The binder covers one face of a helix near the C-terminus of its target, the glycine cleavage system H protein from Aquificota. This surface mixes exposed nonpolar side chains with charged ones.

Target sequence: MEFPEDLLYTREHTWARQEEDGRVVIGVTEFVQRELGEISYVELPPEGEKVSQMEVIGSVESLRGVTEIYSPLSGTVMEVNELLLDDPTVINDDPYGEGWIAVVELEDPSELDRLMDAWDYQALIERELEGFSLEDDEEE

The binder is a nanobody, which starts as: QVQLQESGGGLVQAGGSLRLSCAASGSDFSLLEVGWYRQAPGKQREFVAISAGDRTVVAGSVKGRFTISRDNAKNTVYLQMNSLEPEDTAVYYCNVLDEEGFYWGQGTQVTVSA

A model of the two together, with the target as the first chain:
């Protein structure tokens, strides 16, 4: 499982990439697409919507369940990835690239300091994956 | 605001034992998830153990050899390492996960000689 070092992450499995123009691209992590399997539907936020840090802005759905998309940052939704309306499996194939969800114009740059780097997020994922494996073992 | 201090590392012969300690100040460990991780030279960091409430989780590669325990009165978490192998050589880090994120110690070196 990859943890790109140029990204920031949330506990709710969203990522953020800072762009040169002060905008932030956001999406869901590889962990989400692994847990859901083949994605069948994505609910995207409306362009122009104001969102708050850790607000639910959409969802990702598969036969295995639904995962809410939490915005990692406060700001205004400037773009959404409309390709996901036609082919949501792009998230399965390239969650950190072509599977991006939205572009947000950042309201408060200090909110970046509250996000996890790849080192922290990898530790979170390792804890989650070991919990799944060892929960089965602890039933002994 | 949480400050972590690892101790107990050192040089030990293969088959030996060490106990690592992770002491916290600035927060109460009884409410927090505490983990142990290690990084060998030139390798990615790997998970070793977690203590959260009454649950403990230990990585498969060290299961049966390593035990995590907690002393809430001393605000300290321990990693007991038995039957040490040269492959256990690494810097060992403790961390705490709270609402704000992870807090990491600076690490303690464990070296297992053949």
């Amino acid at each position: 499982m990859e943890f790109p070092e140029d990204l920031l992450y949330t506990r709710e499995h969203t990522w953020a990439r800072q762009e040169e123009d002060g905008r932030v691209v956001i999406g869901v992590t590889e962990f989400v697409q692994r847990e859901l399997g083949e994605i069948s539907y994505v609910e995207l936020p409306p362009e122009g919507e104001k969102v708050s840090q850790m607000e639910v802005i959409g969802s990702v759905e598969s036969l295995r369940g639904v995962t809410e998309i939490y915005s990692p940052l406060s700001g205004t939704v400037m773009e959404v990835n409309e390709l996901l309306l036609d082919d949501p499996t792009v998230i399965n194939d390239d969650p950190y690239g072509e599977g991006w969800i939205a572009v947000v114009e950042l309201e408060d740059p200090s909110e970046l300091d509250r996000l996890m780097d790849a080192w922290d997020y990898q530790a979170l994922i390792e804890r989650e994956l070991e919990g799944f494996s060892l929960e089965d073992d602890e039933e002994e | 605001q949480v400050q972590l201090q690892e101790s107990g590392g050192g040089l030990v012969q293969a088959g030996g034992s060490l106990r690592l300690s992770c002491a916290a100040s600035g927060s109460d460990f009884s409410l927090l998830e505490v983990g142990w991780y290690r990084q060998a030279p030139g390798k990615q960091r790997e998970f070793v153990a977690i203590s959260a409430g009454d649950r403990t989780v230990v990585a498969g590669s060290v299961k049966g050899r390593f035990t995590i325990s907690r002393d809430n009165a001393k605000n300290t978490v321990y990693l007991q390492m038995n039957s040490l192998e040269p492959e256990d050589t690494a810097v060992y880090y403790c961390n705490v996960l709270d609402e704000e994120g992870f807090y990491w110690g600076q690490g303690t070196q464990v070296t297992v000689s053949a």

All structures and binding effects here are computed predictions, not experimental findings. Residues are numbered sequentially along each chain, without an antibody scheme.

At the start, the binder's framework residues Y37, R45, F47 and W104 lie along target W119, D120, A123, E126 and E130. Target R127 forms a salt bridge with binder E33 and touches binder I50, L97 and F102. Each candidate is made from the best design so far, called the parent sequence.

## Candidate 1: position 97

Binder L97, in CDR3, rests against target R127. Do you think L97->I pushes predicted affinity up or down?

Down. The candidate cannot be placed reliably on the target, so its contacts are unknown. Isoleucine branches closer to the backbone than leucine does, which may fit less well beside the arginine.

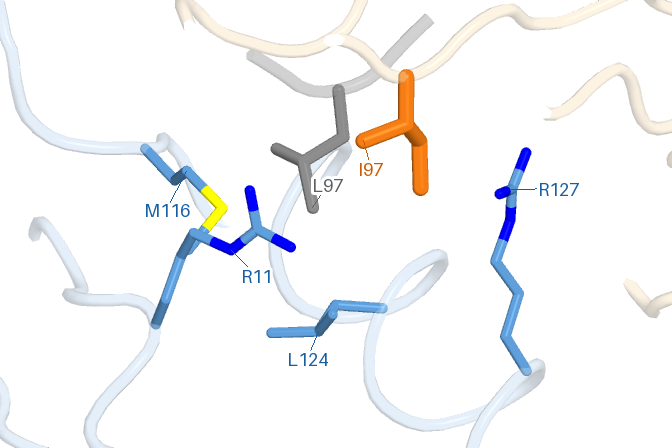
L97->I with target R11, M116, L124 and R127, showing the old side chain in gray, the new in orange and target residues in blue. Here and below, any dashes link polar atoms that lie close in one sampled model; the text follows the consensus of the predictions, so the two can differ.

## Candidate 2: position 102

Binder F102, in CDR3, lies across target D120, A123, L124 and R127. Would F102->Y be preferred over the parent sequence?

No, the parent is predicted to bind better. No dependable structure emerges, but the added hydroxyl may be hard to accommodate on this partly nonpolar patch.

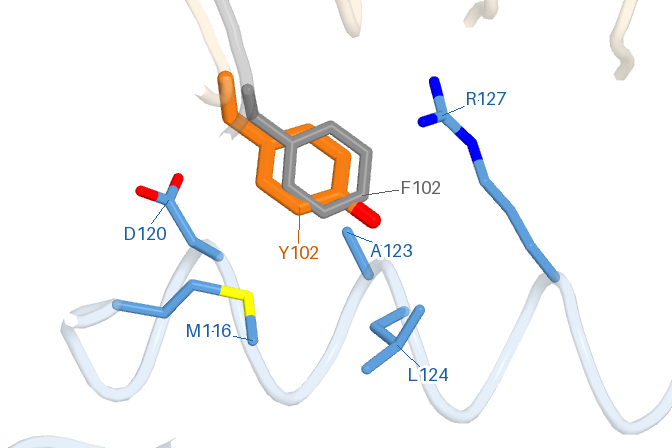
F102->Y with target M116, D120, A123, L124 and R127.

## Candidate 3: positions 95 and 102

In CDR3, binder N95 grazes target A123, part of the patch beneath binder F102. Does N95->Q + F102->L gain or lose affinity?

It loses predicted affinity. Its placement is uncertain, so contacts offer no explanation, and neither swap can be blamed alone.

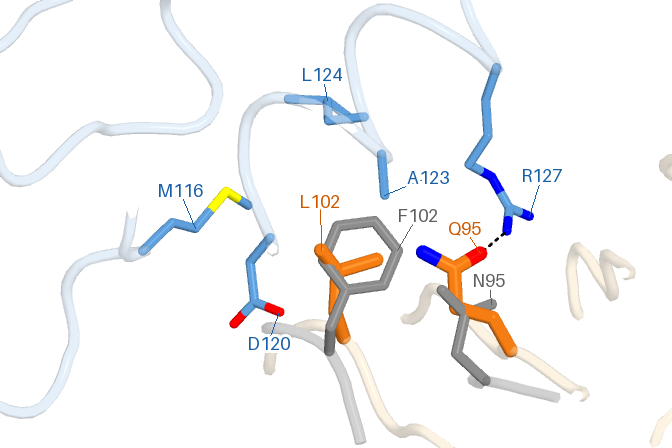
N95->Q + F102->L with target M116, D120, A123, L124 and R127.

## Candidate 4: positions 57 and 99

Binder V57, in CDR2, leans on target E130, while binder E99, in CDR3, brushes target R11. How does V57->G + E99->D stack up against the parent sequence?

It comes out ahead in predicted binding, and both swaps carry forward. The new glycine just reaches target G131, and the aspartate still only brushes target R11. Binder F47, however, gains contact with target R127 and G131. Removing the valine may let that ring settle closer, though the two swaps' effects cannot be separated.

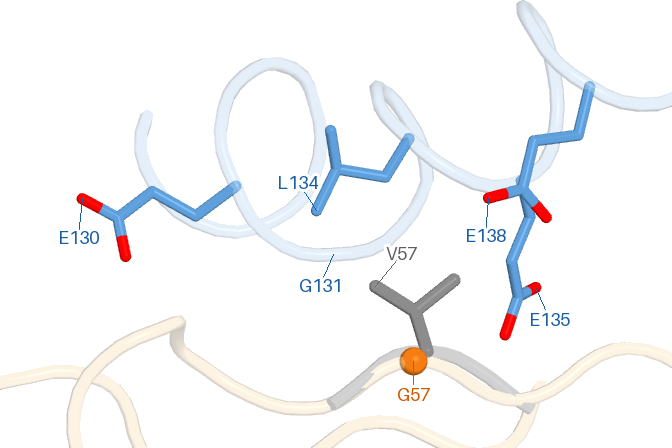
V57->G with target E130, G131, L134, E135 and E138.

## Candidate 5: positions 101 and 102

In CDR3, binder G101 has no lasting target contact, while F102 now covers target M116, D120, A123, L124 and R127. Would you expect G101->A + F102->P to move affinity up or down?

Far down, in the prediction, with no trustworthy bound arrangement. Losing a flexible glycine while adding a rigid proline may distort the loop, besides removing a broad contact.

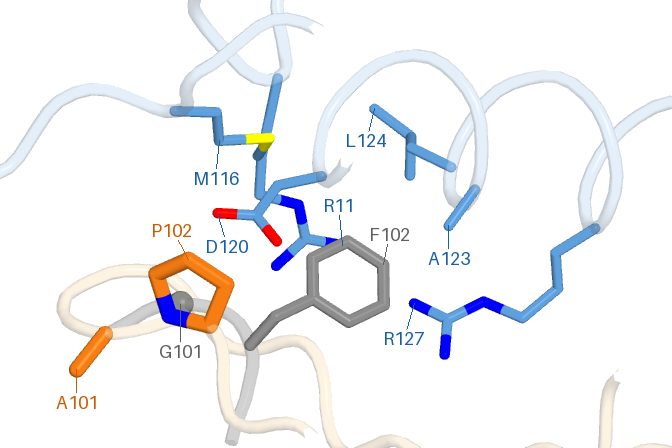
G101->A + F102->P with target R11, M116, D120, A123, L124 and R127.

## Candidate 6: position 95

In the current parent sequence, binder N95 hydrogen-bonds to target R127. Would N95->R be the preferred partner for the target?

No, the parent is predicted to bind far better. The candidate's position is unresolved, but a long, positive side chain could crowd and repel target R127.

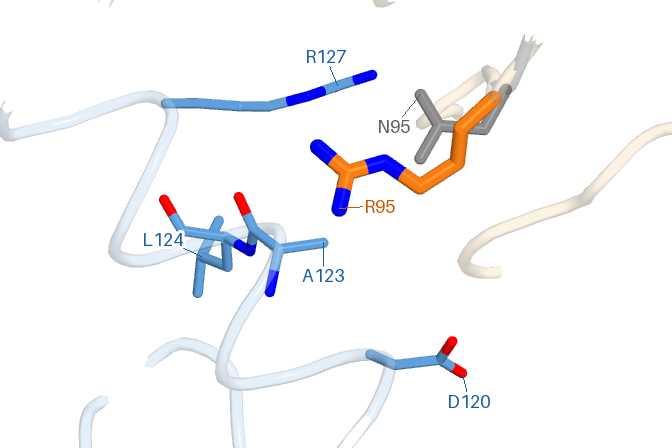
N95->R, laid onto the earlier design's pose, with target D120, A123, L124 and R127.

## Candidate 7: position 102

The ring of binder F102 still spans the patch from target M116 to R127. Is affinity gained or lost with F102->M?

Predicted affinity is gained, and this becomes the parent sequence. Methionine touches a smaller patch, target D120, A123 and L124, while binder E33 gains packing against target R127. A flexible, unbranched nonpolar chain may fit this helix better than either aromatic ring.

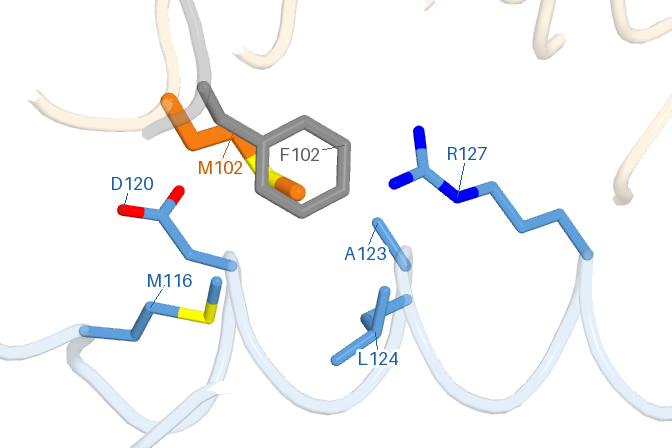
F102->M with target M116, D120, A123, L124 and R127.

## Candidate 8: positions 50 and 57

In CDR2, binder I50 sits against target R127 and G131, and binder G57 skims the latter. Where does I50->S + G57->D stand relative to the parent sequence?

Behind it in predicted binding. The serine touches target R127 and the aspartate meets target G131, but binder E33 and L97 both lose their packing against that arginine. Its surroundings seem to loosen, and either swap could be responsible.

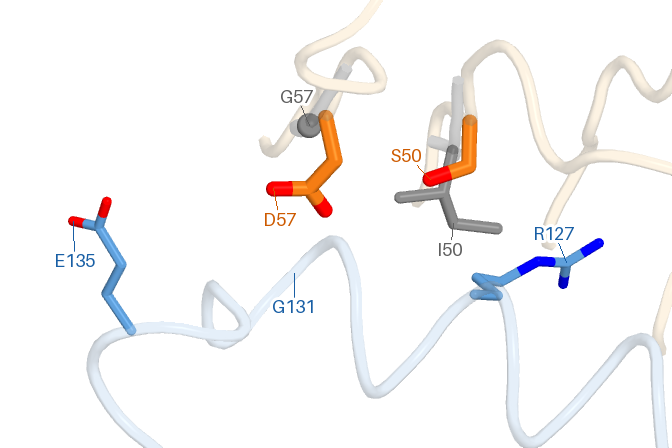
I50->S + G57->D with target R127, G131 and E135.

## Candidate 9: position 100

Binder E100, in CDR3, makes no consistent contact with the target. What is your guess for E100->L: affinity up or down?

Up, by prediction, and the swap joins the parent sequence. Leucine reaches Q53, M54 and R114 in the target's loops, and binder D98 and D99 gain salt bridges to target R114. The nonpolar contact probably anchors CDR3 where its acids can meet that arginine.

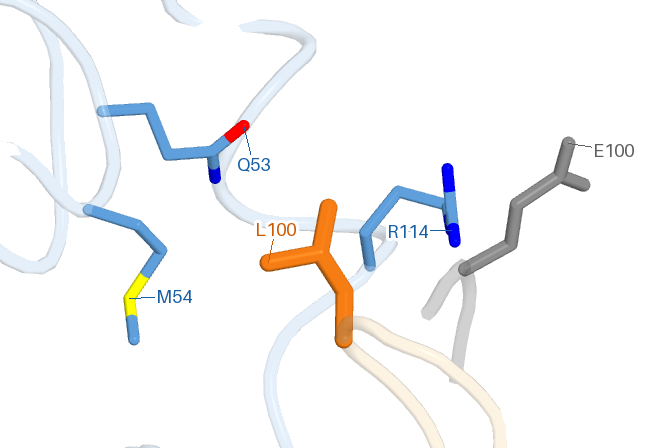
E100->L, with the old binder laid onto the new pose, beside target Q53, M54 and R114.

## Candidate 10: position 55

Binder R55, in CDR2, lies against target F132. Would R55->S be favored over the parent sequence?

No, neither is predicted to bind better, and the parent stays. Serine makes no lasting contact, suggesting that the arginine's contact contributes little overall.

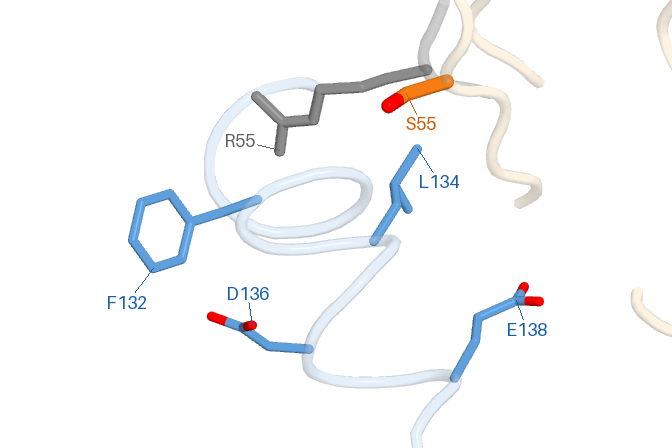
R55->S with target F132, L134, D136 and E138.

## Candidate 11: position 50

Binder I50 now contacts target R127 and F132. Does I50->D gain or lose affinity?

It loses predicted affinity, even though the aspartate forms a salt bridge with target R127. Its contact with target F132 disappears, and binder L97 again comes away from the arginine. Nonpolar bulk here appears to be worth more than an extra charge pair.

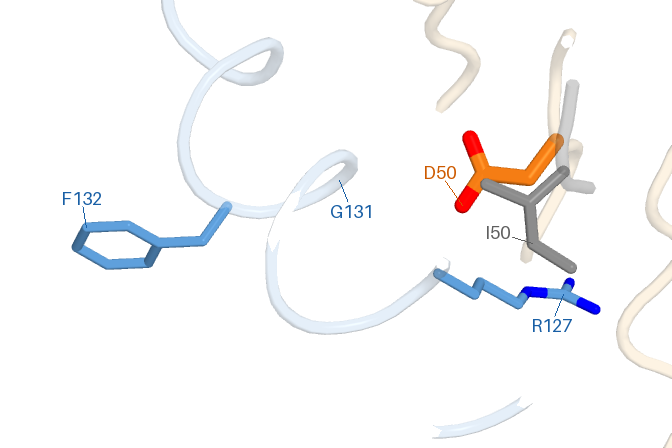
I50->D with target R127, G131 and F132.

## Candidate 12: position 99

Binder D99 forms a salt bridge with target R114. How does D99->N compare with the parent sequence?

Predicted binding is roughly level, so the aspartate is kept. Asparagine gives up the bridge and only grazes target R11. That bridge may be dispensable because binder D98 also pairs with the same arginine.

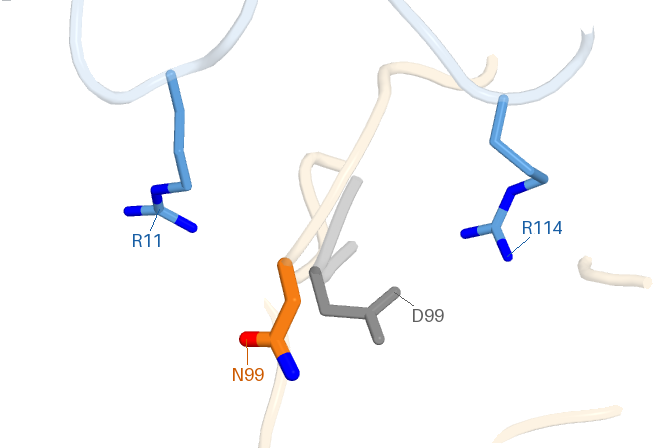
D99->N with target R11 and R114.

## Candidate 13: position 100

Binder L100 nestles against target Q53, M54 and R114. Would you say L100->P sends affinity up or down?

Down, as modelled. Proline touches target R114 and L115, binder G101 gains a backbone hydrogen bond with target R114, and binder D99 meets target R11. But both salt bridges to target R114 vanish, as does binder D98's backbone hydrogen bond to target R11. Proline probably reshapes the loop, and its new contacts seem not to replace leucine's reach.

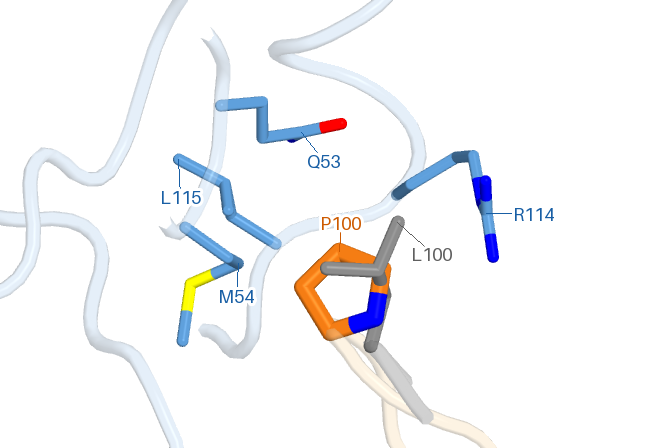
L100->P with target Q53, M54, R114 and L115.

## Candidate 14: position 52

Binder A52, in CDR2, scarcely reaches target F132. Would A52->N engage the target better than the parent sequence does?

No, predicted binding favors the parent. Asparagine makes fuller contact with target F132, and binder N95 gains a hydrogen bond to target R127, while binder D99 loses its bridge to target R114. Since that bridge looked dispensable, these contacts do not readily explain the result.

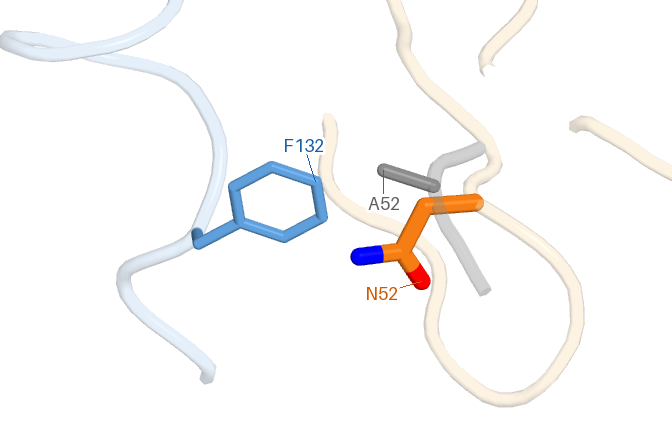
A52->N with target F132.

## Candidate 15: position 33

Binder E33, in CDR1, forms salt bridges with target R11 and R127 and lies against the latter. Does E33->P bring a gain or a loss in affinity?

A predicted loss. Proline forms neither bridge and hardly touches target R127, so the missing charge is a likely cause, perhaps along with a stiffer backbone.

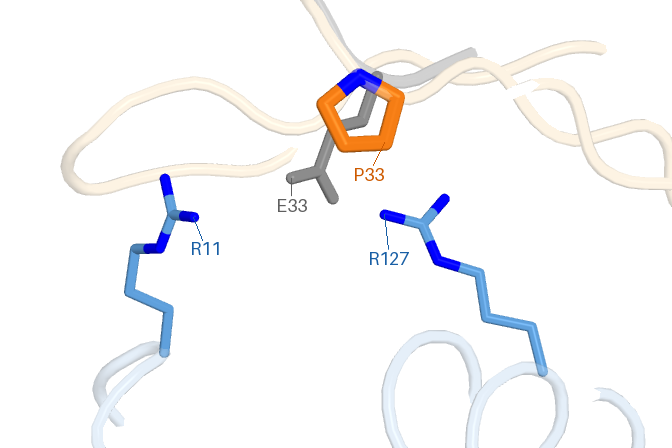
E33->P with target R11 and R127.

## What the target wants

The best design carries V57->G + E99->D + E100->L + F102->M. It is predicted to bind far better than the start, with moderate confidence in its modelled interface.

Its sequence is: QVQLQESGGGLVQAGGSLRLSCAASGSDFSLLEVGWYRQAPGKQREFVAISAGDRTGVAGSVKGRFTISRDNAKNTVYLQMNSLEPEDTAVYYCNVLDDLGMYWGQGTQVTVSA

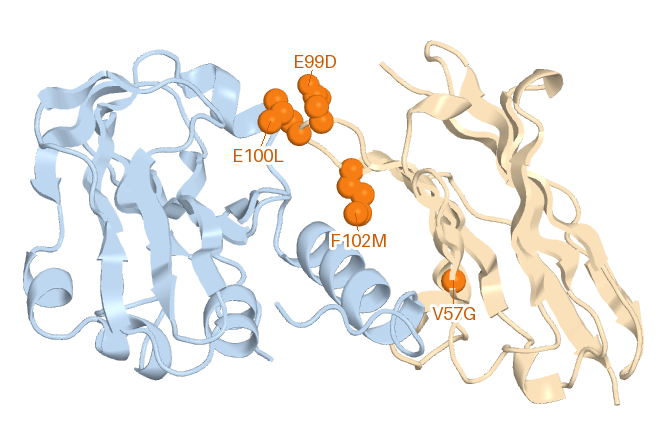
The whole final complex, with the target pale blue, the binder pale orange and side chains that differ from the start as orange spheres.

The predictions favor a binder that covers the target helix and reaches into neighboring loops. Binder Y37, R45, F47 and W104 line the helix, although no swap tests them. Around target R127, the preferred binder residues are an acid at 33, nonpolar bulk at 50, asparagine at 95 and leucine at 97. Flexible methionine at binder position 102 suits target D120, A123 and L124. Leucine at binder position 100 reaches target Q53, M54 and R114, with binder D98 pairing with that arginine.

Binder positions 55 and 99 tolerate the neutral polar swaps tried, and glycine at 57 is supported only as part of a pair. On the binder, the predictions disfavor proline at 33 or 100, aspartate at 50, asparagine at 52, isoleucine at 97 and tyrosine at 102. They most strongly disfavor arginine at 95 and the combination of alanine at 101 with proline at 102.